User: This site contains the only cysteine in the target sequence, which comes from a bacterial SDR family NAD(P)-dependent oxidoreductase.

Target: MNNKLDGRVAPITGSGRGIGRATALELAEEGARMVVNDLDAGPAEAVVREIRDRGGEAVACVGGVTGI

Starting binder: DLEEELARALNLDPIIKHLDPNRPSIFILAVPPNMPVSDAKAIGRLYKKLVLLVAPNVDFIILDEDKGEYYYVKAGSTSDDFVPIDEAEYRRIV

Backbone model:
């Protein structure tokens, strides 16, 4: 695990899927602590699990953020 | 309590409690398909206003998946203008 982003918190909207998921996995590998947001719990929790399985830190944030 | 109502409506409470006001954070808005850039920037400015109430040292990035584009407001900037950056600059930030 790299340390470039160690100590930084990185919330990403829509990060249970698509480019958001890919970005969340990438920044977690750089040491960031992720807040994984997705409209649906399943995708968000799956990405959190993937990050934690790789030794990273993440929490899920379920709910829509684009409807404003 | 208007700020609290907006944070709740935008589902920011879980994000806010994990922010550290003493360390920089990176907030990324992944733009859904078919959203115009102007709408994404307006959403980004709203989120910037709300997040800065609790965590003043935050880099904000918009990822536009449809166009492969990146927009950025640097931590500490007084500007609300999301400026375009290329992938190399994005990689230097993250």
């Amino acid at each position: 695990m790299n340390n470039k982003l160690d100590g930084r918190v990185a919330p990403i909207t829509g990060s249970g899927r698509g480019i958001g998921r890919a970005t969340a996995l990438e920044l977690a590998e750089e040491g960031a602590r992720m807040v994984v947001n997705d409209l649906d719990a399943g995708p968000a929790e799956a990405v959190v699990r993937e990050i934690r399985d790789r030794g990273g830190e993440a929490v899920a944030c379920v709910g829509g953020v684009t409807g404003i | 309590d208007l700020e609290e109502e907006l944070a709740r409506a935008l589902n920011l409470d879980p994000i806010i409690k994990h922010l550290d006001p003493n360390r920089p954070s990176i907030f990324i808005l992944a733009v859904p398909p078919n959203m115009p850039v102007s709408d994404a920037k307006a959403i980004g400015r709203l989120y910037k206003k709300l997040v800065l109430l609790v965590a003043p040292n935050v880099d904000f990035i918009i990822l536009d998946e449809d166009k492969g584009e990146y927009y950025y407001v640097k931590a500490g900037s007084t500007s609300d203008d999301f400026v375009p950056i290329d992938e190399a600059e994005y990689r230097r930030i993250v």

How does this minibinder sit on it?

Model: Its first strand pairs with the target strand from V9 to T13. Its first helix and the following loop lie near target V35, C61 and I68, while its C-terminal end reaches target K4, E26 and L27. All structures and outcomes here are a model's predictions, plausible but unverified by experiment. Each candidate edits the binder and is compared with the reference, the best design so far.

User: What does I16T+A30V do?

Model: It is predicted to improve binding and becomes the reference. V30, on the pairing strand, keeps the backbone hydrogen bond to target T13, and loop position 16 has no steady contact either way. Binder R23 and I93 gain hydrogen bonds to target K4 and R8, so the benefit may be indirect.

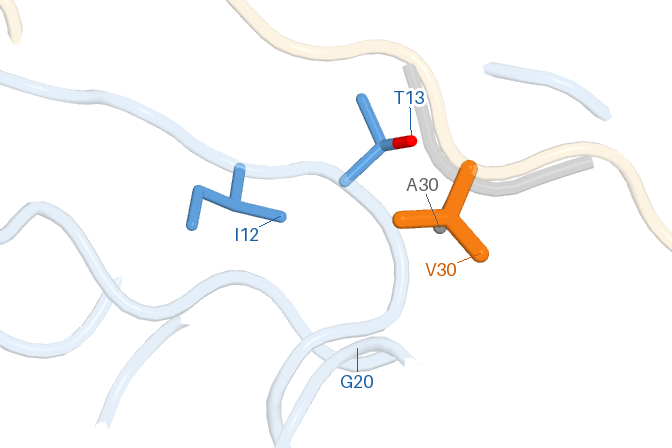
A30V beside target I12, T13 and G20, with the old side chain gray, the new orange and the target blue. Here and below, any dashes link polar atoms that lie close in one sampled model; the text counts only contacts that most of the models share.

User: And L19M+P24Y?

Model: The predicted effect is negative. Loop residue 19 moves from target V9 to P11, and Y24 bonds to the backbone of target V9, where proline bonded to R8. Binder R23 loses its hydrogen bonds to target K4 and D6, perhaps because the rigid proline holds that loop in place.

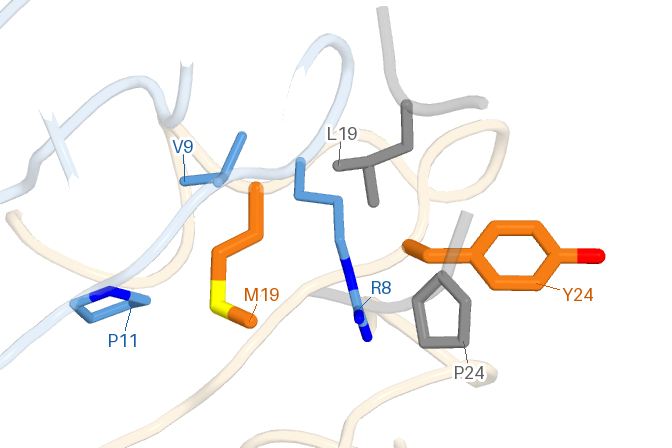
P24Y and L19M with target R8, V9 and P11.

User: How about I26M+R92Y?

Model: That is predicted to be severely damaging, leaving no reliable binding pose. I26 rests against target L5 and R8 and pairs with V9, whereas R92 only grazes target K4. Losing a branched, strand-favoring side chain is the likelier cause, though the edits are not separated.

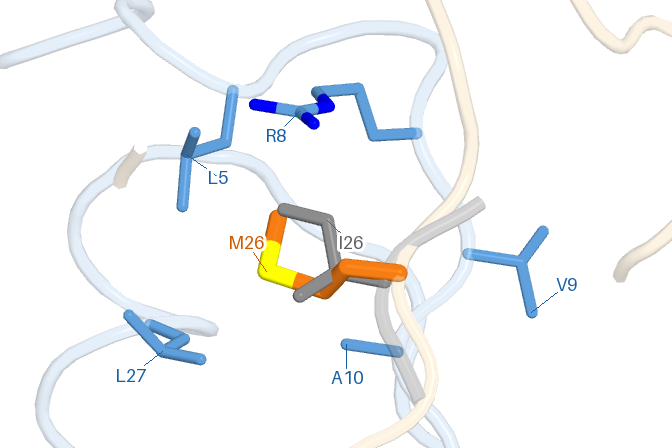
I26M among target L5, R8, V9, A10 and L27.

User: What about R23H+I93V?

Model: This candidate is expected to be a weaker binder, and its pose shifts. R23 hydrogen-bonds to the backbone of target K4 and D6, despite the like charge of target R8 nearby, while the shorter histidine only meets G7. V93, in the third helix, also loses a backbone bond to target R8.

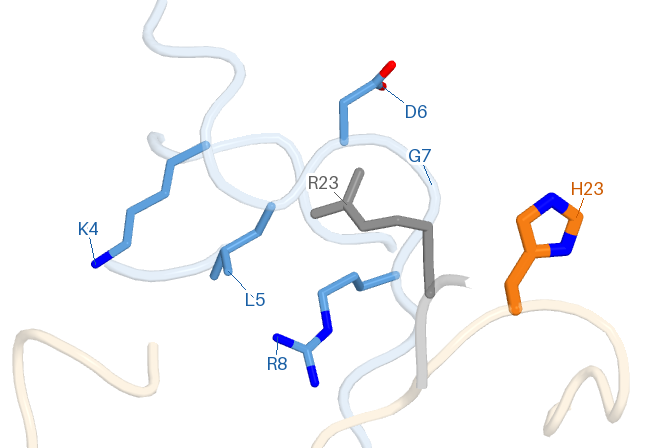
R23H beside target K4 through R8.

User: What happens with L29A+R91I?

Model: It is predicted to impair binding. On the strand, alanine hardly reaches target T13, which leucine covers. I91 keeps the backbone bond to target K4, but being uncharged, it cannot keep the salt bridge with E26. Either loss could matter.

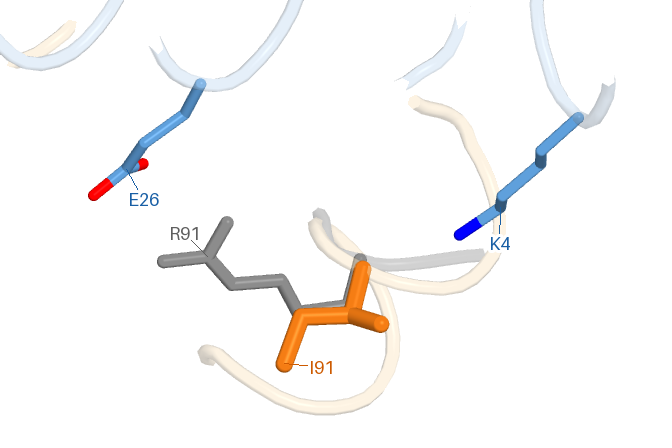
R91I with target K4 and E26.

User: And I43K alone?

Model: This edit is predicted to be advantageous and is carried forward. Neither residue at this second-helix position contacts the target steadily, so there is no direct explanation. Elsewhere, binder I15 trades contact with target V35 for a backbone bond to R33, and T16 reaches target V9.

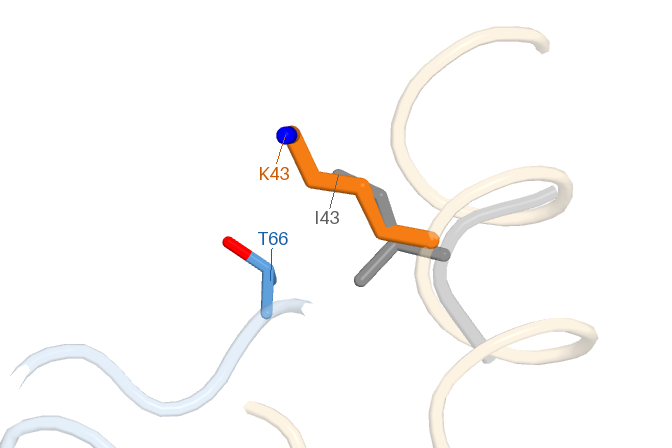
I43K near target T66.

User: What comes of L46F+Y47H?

Model: The predicted effect is strongly negative. In the second helix, F46 adds only a glancing touch on target I68, and H47 still meets target V65, as tyrosine does. Binder T16 and V30 lose contact with target V9 and T13, but these small changes hardly explain so large a drop.

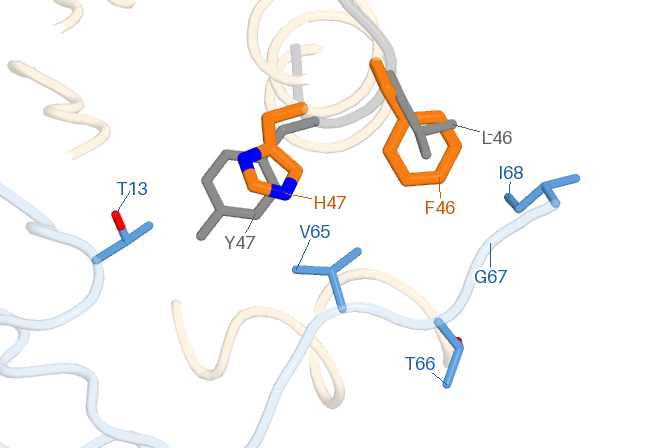
Y47H and L46F with target T13 and V65 through I68.

User: How does L19Y+S25M fare?

Model: It is expected to be a stronger binder, so both edits stay. Loop position 19 and strand position 25 touch target V9 before and after, and larger side chains may cover that hydrophobic residue better. Binder L2 and L6 also gain contact with target G63 and C61. Neither edit can be credited alone.

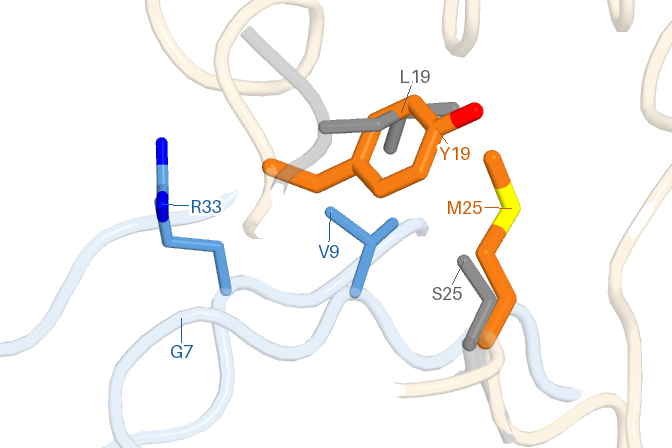
L19Y and S25M with target G7, V9 and R33.

User: What about D20E+I93R?

Model: This pair is predicted to impair binding badly. Loop residue D20 makes a backbone bond with target G7, which E20 exchanges for a salt bridge with R33. R93 keeps its backbone bond to target R8. The pose shifts and binder L2, L6 and D13 lose contacts, apparently outweighing the new charge pair.

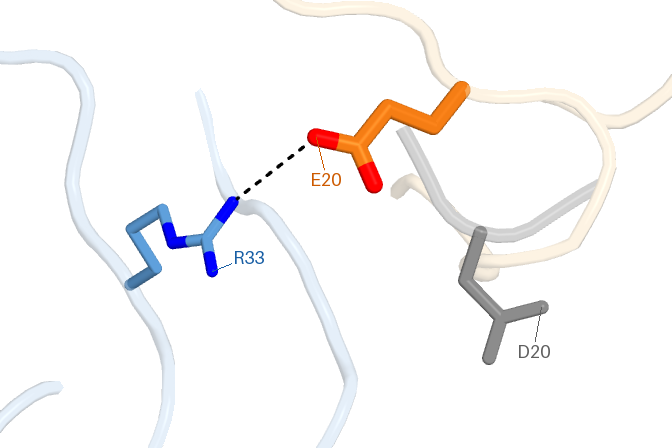
D20E with target R33, the old binder laid onto the new pose.

User: And E5I+L10T?

Model: The predicted effect is negative. In the first helix, I5 settles against target P11, N37, C61 and V65, far more than glutamate touches, while T10 loses leucine's faint contacts. Binder L2, L6 and D13 lose their hold on target G63, C61 and V59, so the new packing may displace the old.

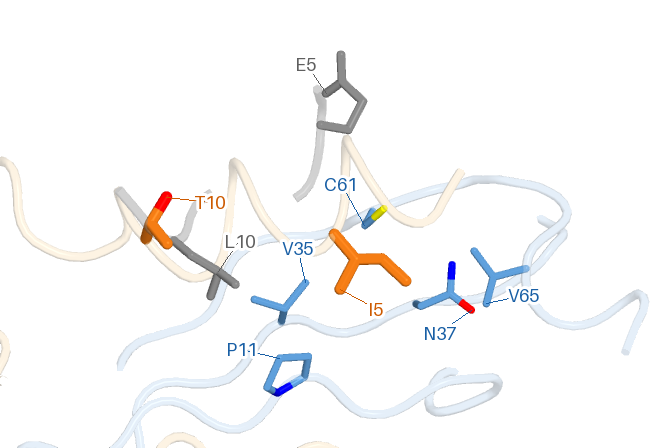
E5I and L10T with target P11, V35, N37, C61 and V65, the old binder laid onto the new pose.

User: What does L10F+I28Q do?

Model: It is predicted to be very damaging, and the model cannot place the binder with confidence. I28 pairs with target P11 and T13 and lies against I12, a hydrophobic setting that probably suits glutamine poorly. L10 only brushes the target, but a bulky ring there could contribute too.

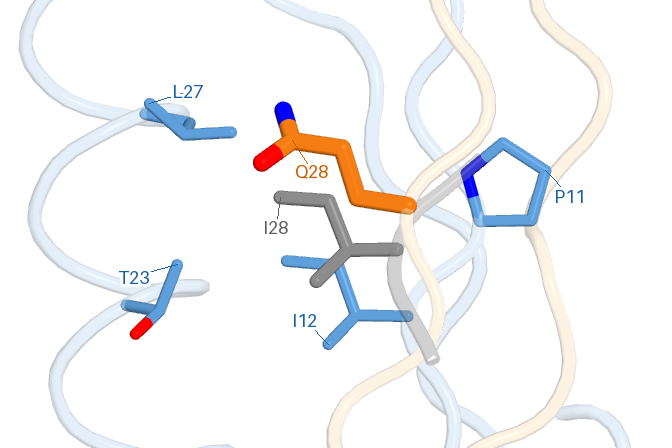
I28Q with target P11, I12, T23 and L27, the variant laid onto the earlier design's pose.

User: How about E4R+D20S?

Model: This candidate is predicted to improve binding and replaces the reference. Position 4, in the first helix, has no steady contact either way, and S20 gives up the backbone bond to target G7. Binder T16 gains target V35 and V59, while Y47 loses a hydrogen bond to V65. The loop may settle better, but the edited residues' own contacts do not explain the gain.

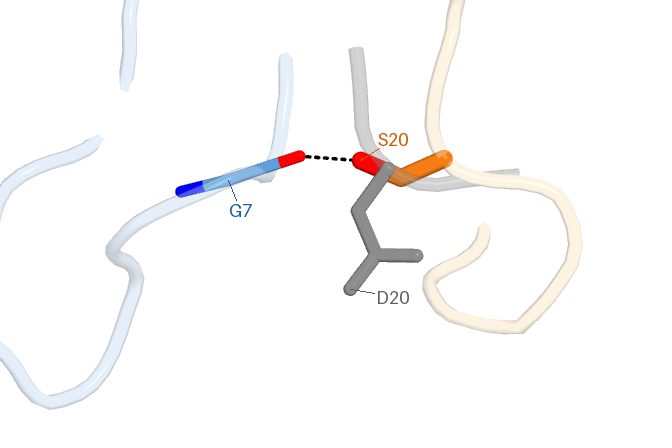
D20S beside target G7.

User: What is expected of E5A+H18E?

Model: It is expected to be a weaker binder. Alanine keeps little of E5's contact with target C61. Loop residue 18, previously free, forms a salt bridge with target R33, but binder T16 leaves target V35 and V59, and L2 leaves G64. The lost packing seems to count for more.

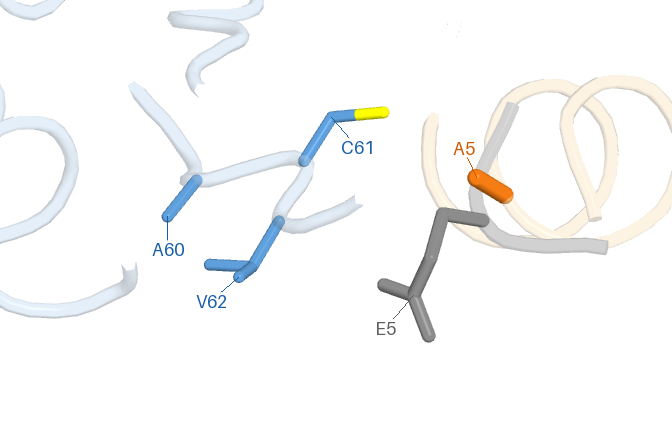
E5A with target A60, C61 and V62.

User: And D1N+K17A?

Model: The pair is predicted to be damaging. The N-terminal residue loses a faint touch on target G64, and loop residue A17 gains one on R33. The cost may be indirect, since binder L2, R8 and A9 lose contacts with target G64, A60 and V35.

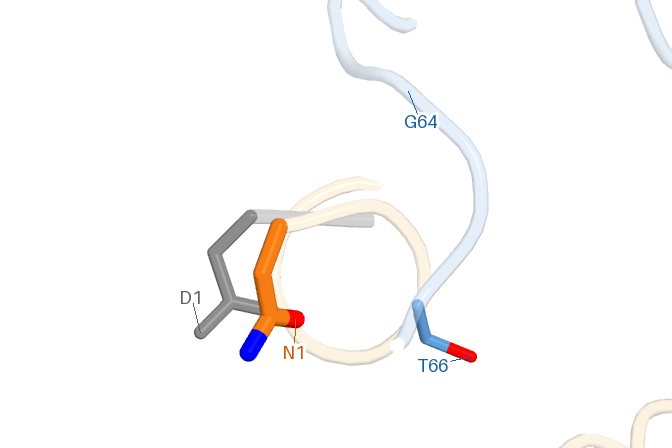
D1N near target G64 and T66.

User: What happens with L2Q+L50P?

Model: The predicted effect is heavily negative, with no dependable pose. L2 nestles against target G63, G64 and V65 and makes a backbone bond with G64, while L50 only skims V65. Glutamine removes a hydrophobic anchor and proline can break the second helix, so either could be responsible.

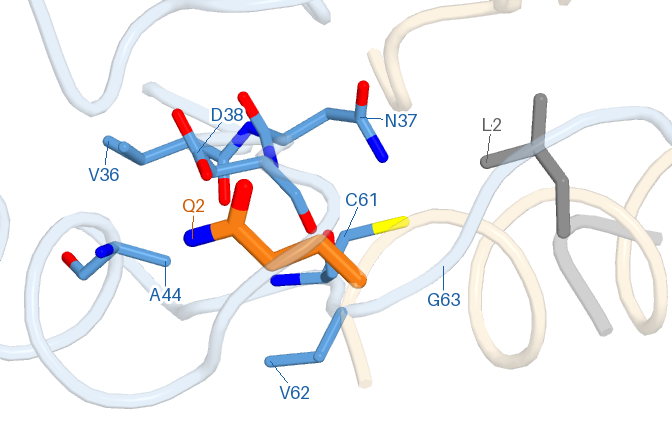
L2Q with target V36, N37, D38, A44, C61, V62 and G63, the variant laid onto the earlier design's pose.

User: How does D13L+I15Q compare?

Model: It is predicted to impair binding. In the loop, L13 adds target V9 and R33 to aspartate's contact with V59. However, Q15 loses isoleucine's backbone bond to target R33 and its packing against E57 and V59, and the first helix loosens. The gain at 13 apparently fails to compensate.

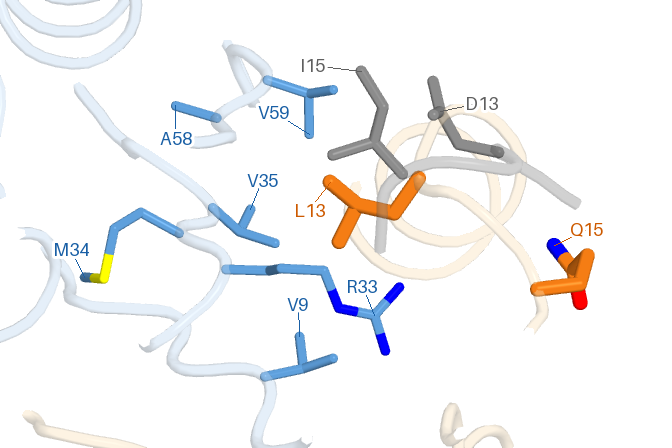
D13L and I15Q with target V9, R33, M34, V35, A58 and V59, the old binder laid onto the new pose.

User: What about K17L+D66L?

Model: This is expected to be a weaker binder. Neither loop position contacts the target steadily, before or after, so the new hydrophobic side chains find no partner there. Binder R8, A9 and I15 lose contacts with target A60, V35 and R33, suggesting an indirect effect.

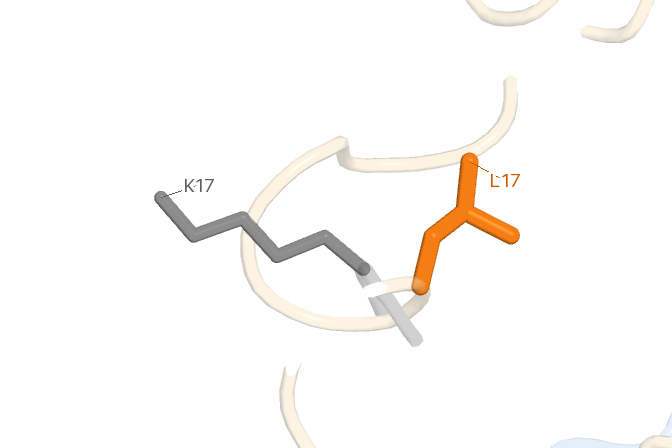
K17L, with no target residue close enough to draw.

User: And L10I+Y47R?

Model: The predicted effect is negative. R47 stays against target V65 and adds a hydrogen bond to the backbone of T66, but loses tyrosine's contact with T13. I10 loses leucine's light touches on target V9, P11 and V35. The aromatic ring may fit better, though neither edit is isolated.

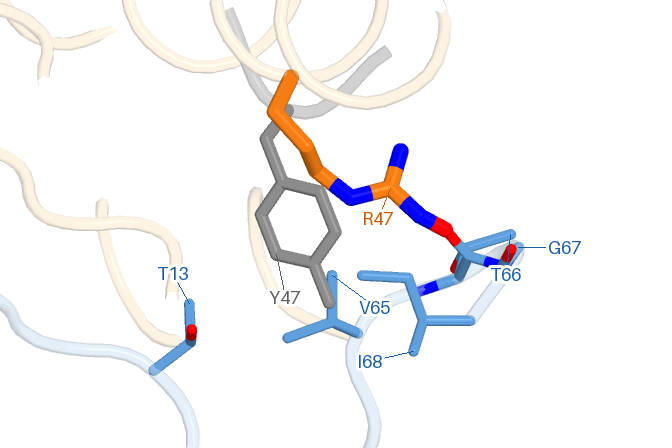
Y47R with target T13 and V65 through I68.

User: What does E5A+S20A do?

Model: It is predicted to be damaging. A5 only grazes target C61, which glutamate rests against, and A20 loses serine's faint contact with target G7. Binder L2 and T16 again lose contact with target G64 and V59. Both candidates containing E5A decline, which points toward that edit without proving it.

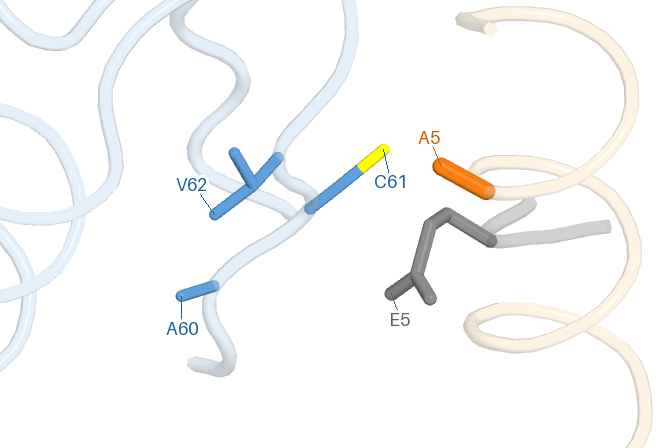
E5A beside target A60, C61 and V62.

User: Which design is best overall, and what does this target want?

Model: The best carries E4R+I16T+L19Y+D20S+S25M+A30V+I43K. It is expected to be a much stronger binder than the start, and its interface is modelled with confidence.

Final binder: DLERELARALNLDPITKHYSPNRPMIFILVVPPNMPVSDAKAKGRLYKKLVLLVAPNVDFIILDEDKGEYYYVKAGSTSDDFVPIDEAEYRRIV

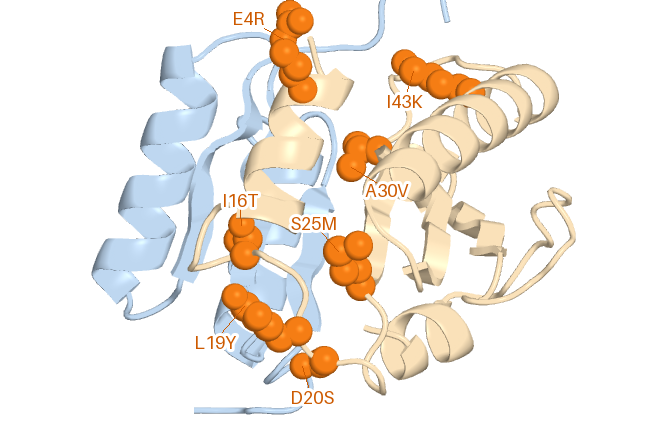
The final complex, target pale blue and binder pale orange, with side chains that differ from the start as orange spheres.

The predictions favor a binder strand paired with target V9 to T13, with branched hydrophobic I26 and I28 at its core, and M25, F27 and L29 covering target V9, P11 and T13. On one flank, they favor leucines at 2 and 6 and a side chain longer than alanine at 5, against the target stretch from C61 to V65. Binder I15 and T16 cover the patch around target V35 and V59, and aromatic Y47 spans target T13 and V65.

Polar contacts complete the interface: binder R23, beside P24, reaches the backbone of target K4 and D6, while binder D59 and R91 form salt bridges with target R8 and E26.

The predictions argue against polar replacements for the hydrophobic anchors, proline within a helix, and gaining a salt bridge to target R33 or extra packing at the expense of existing contacts. Most edits come in pairs, so these preferences are inferences rather than isolated effects.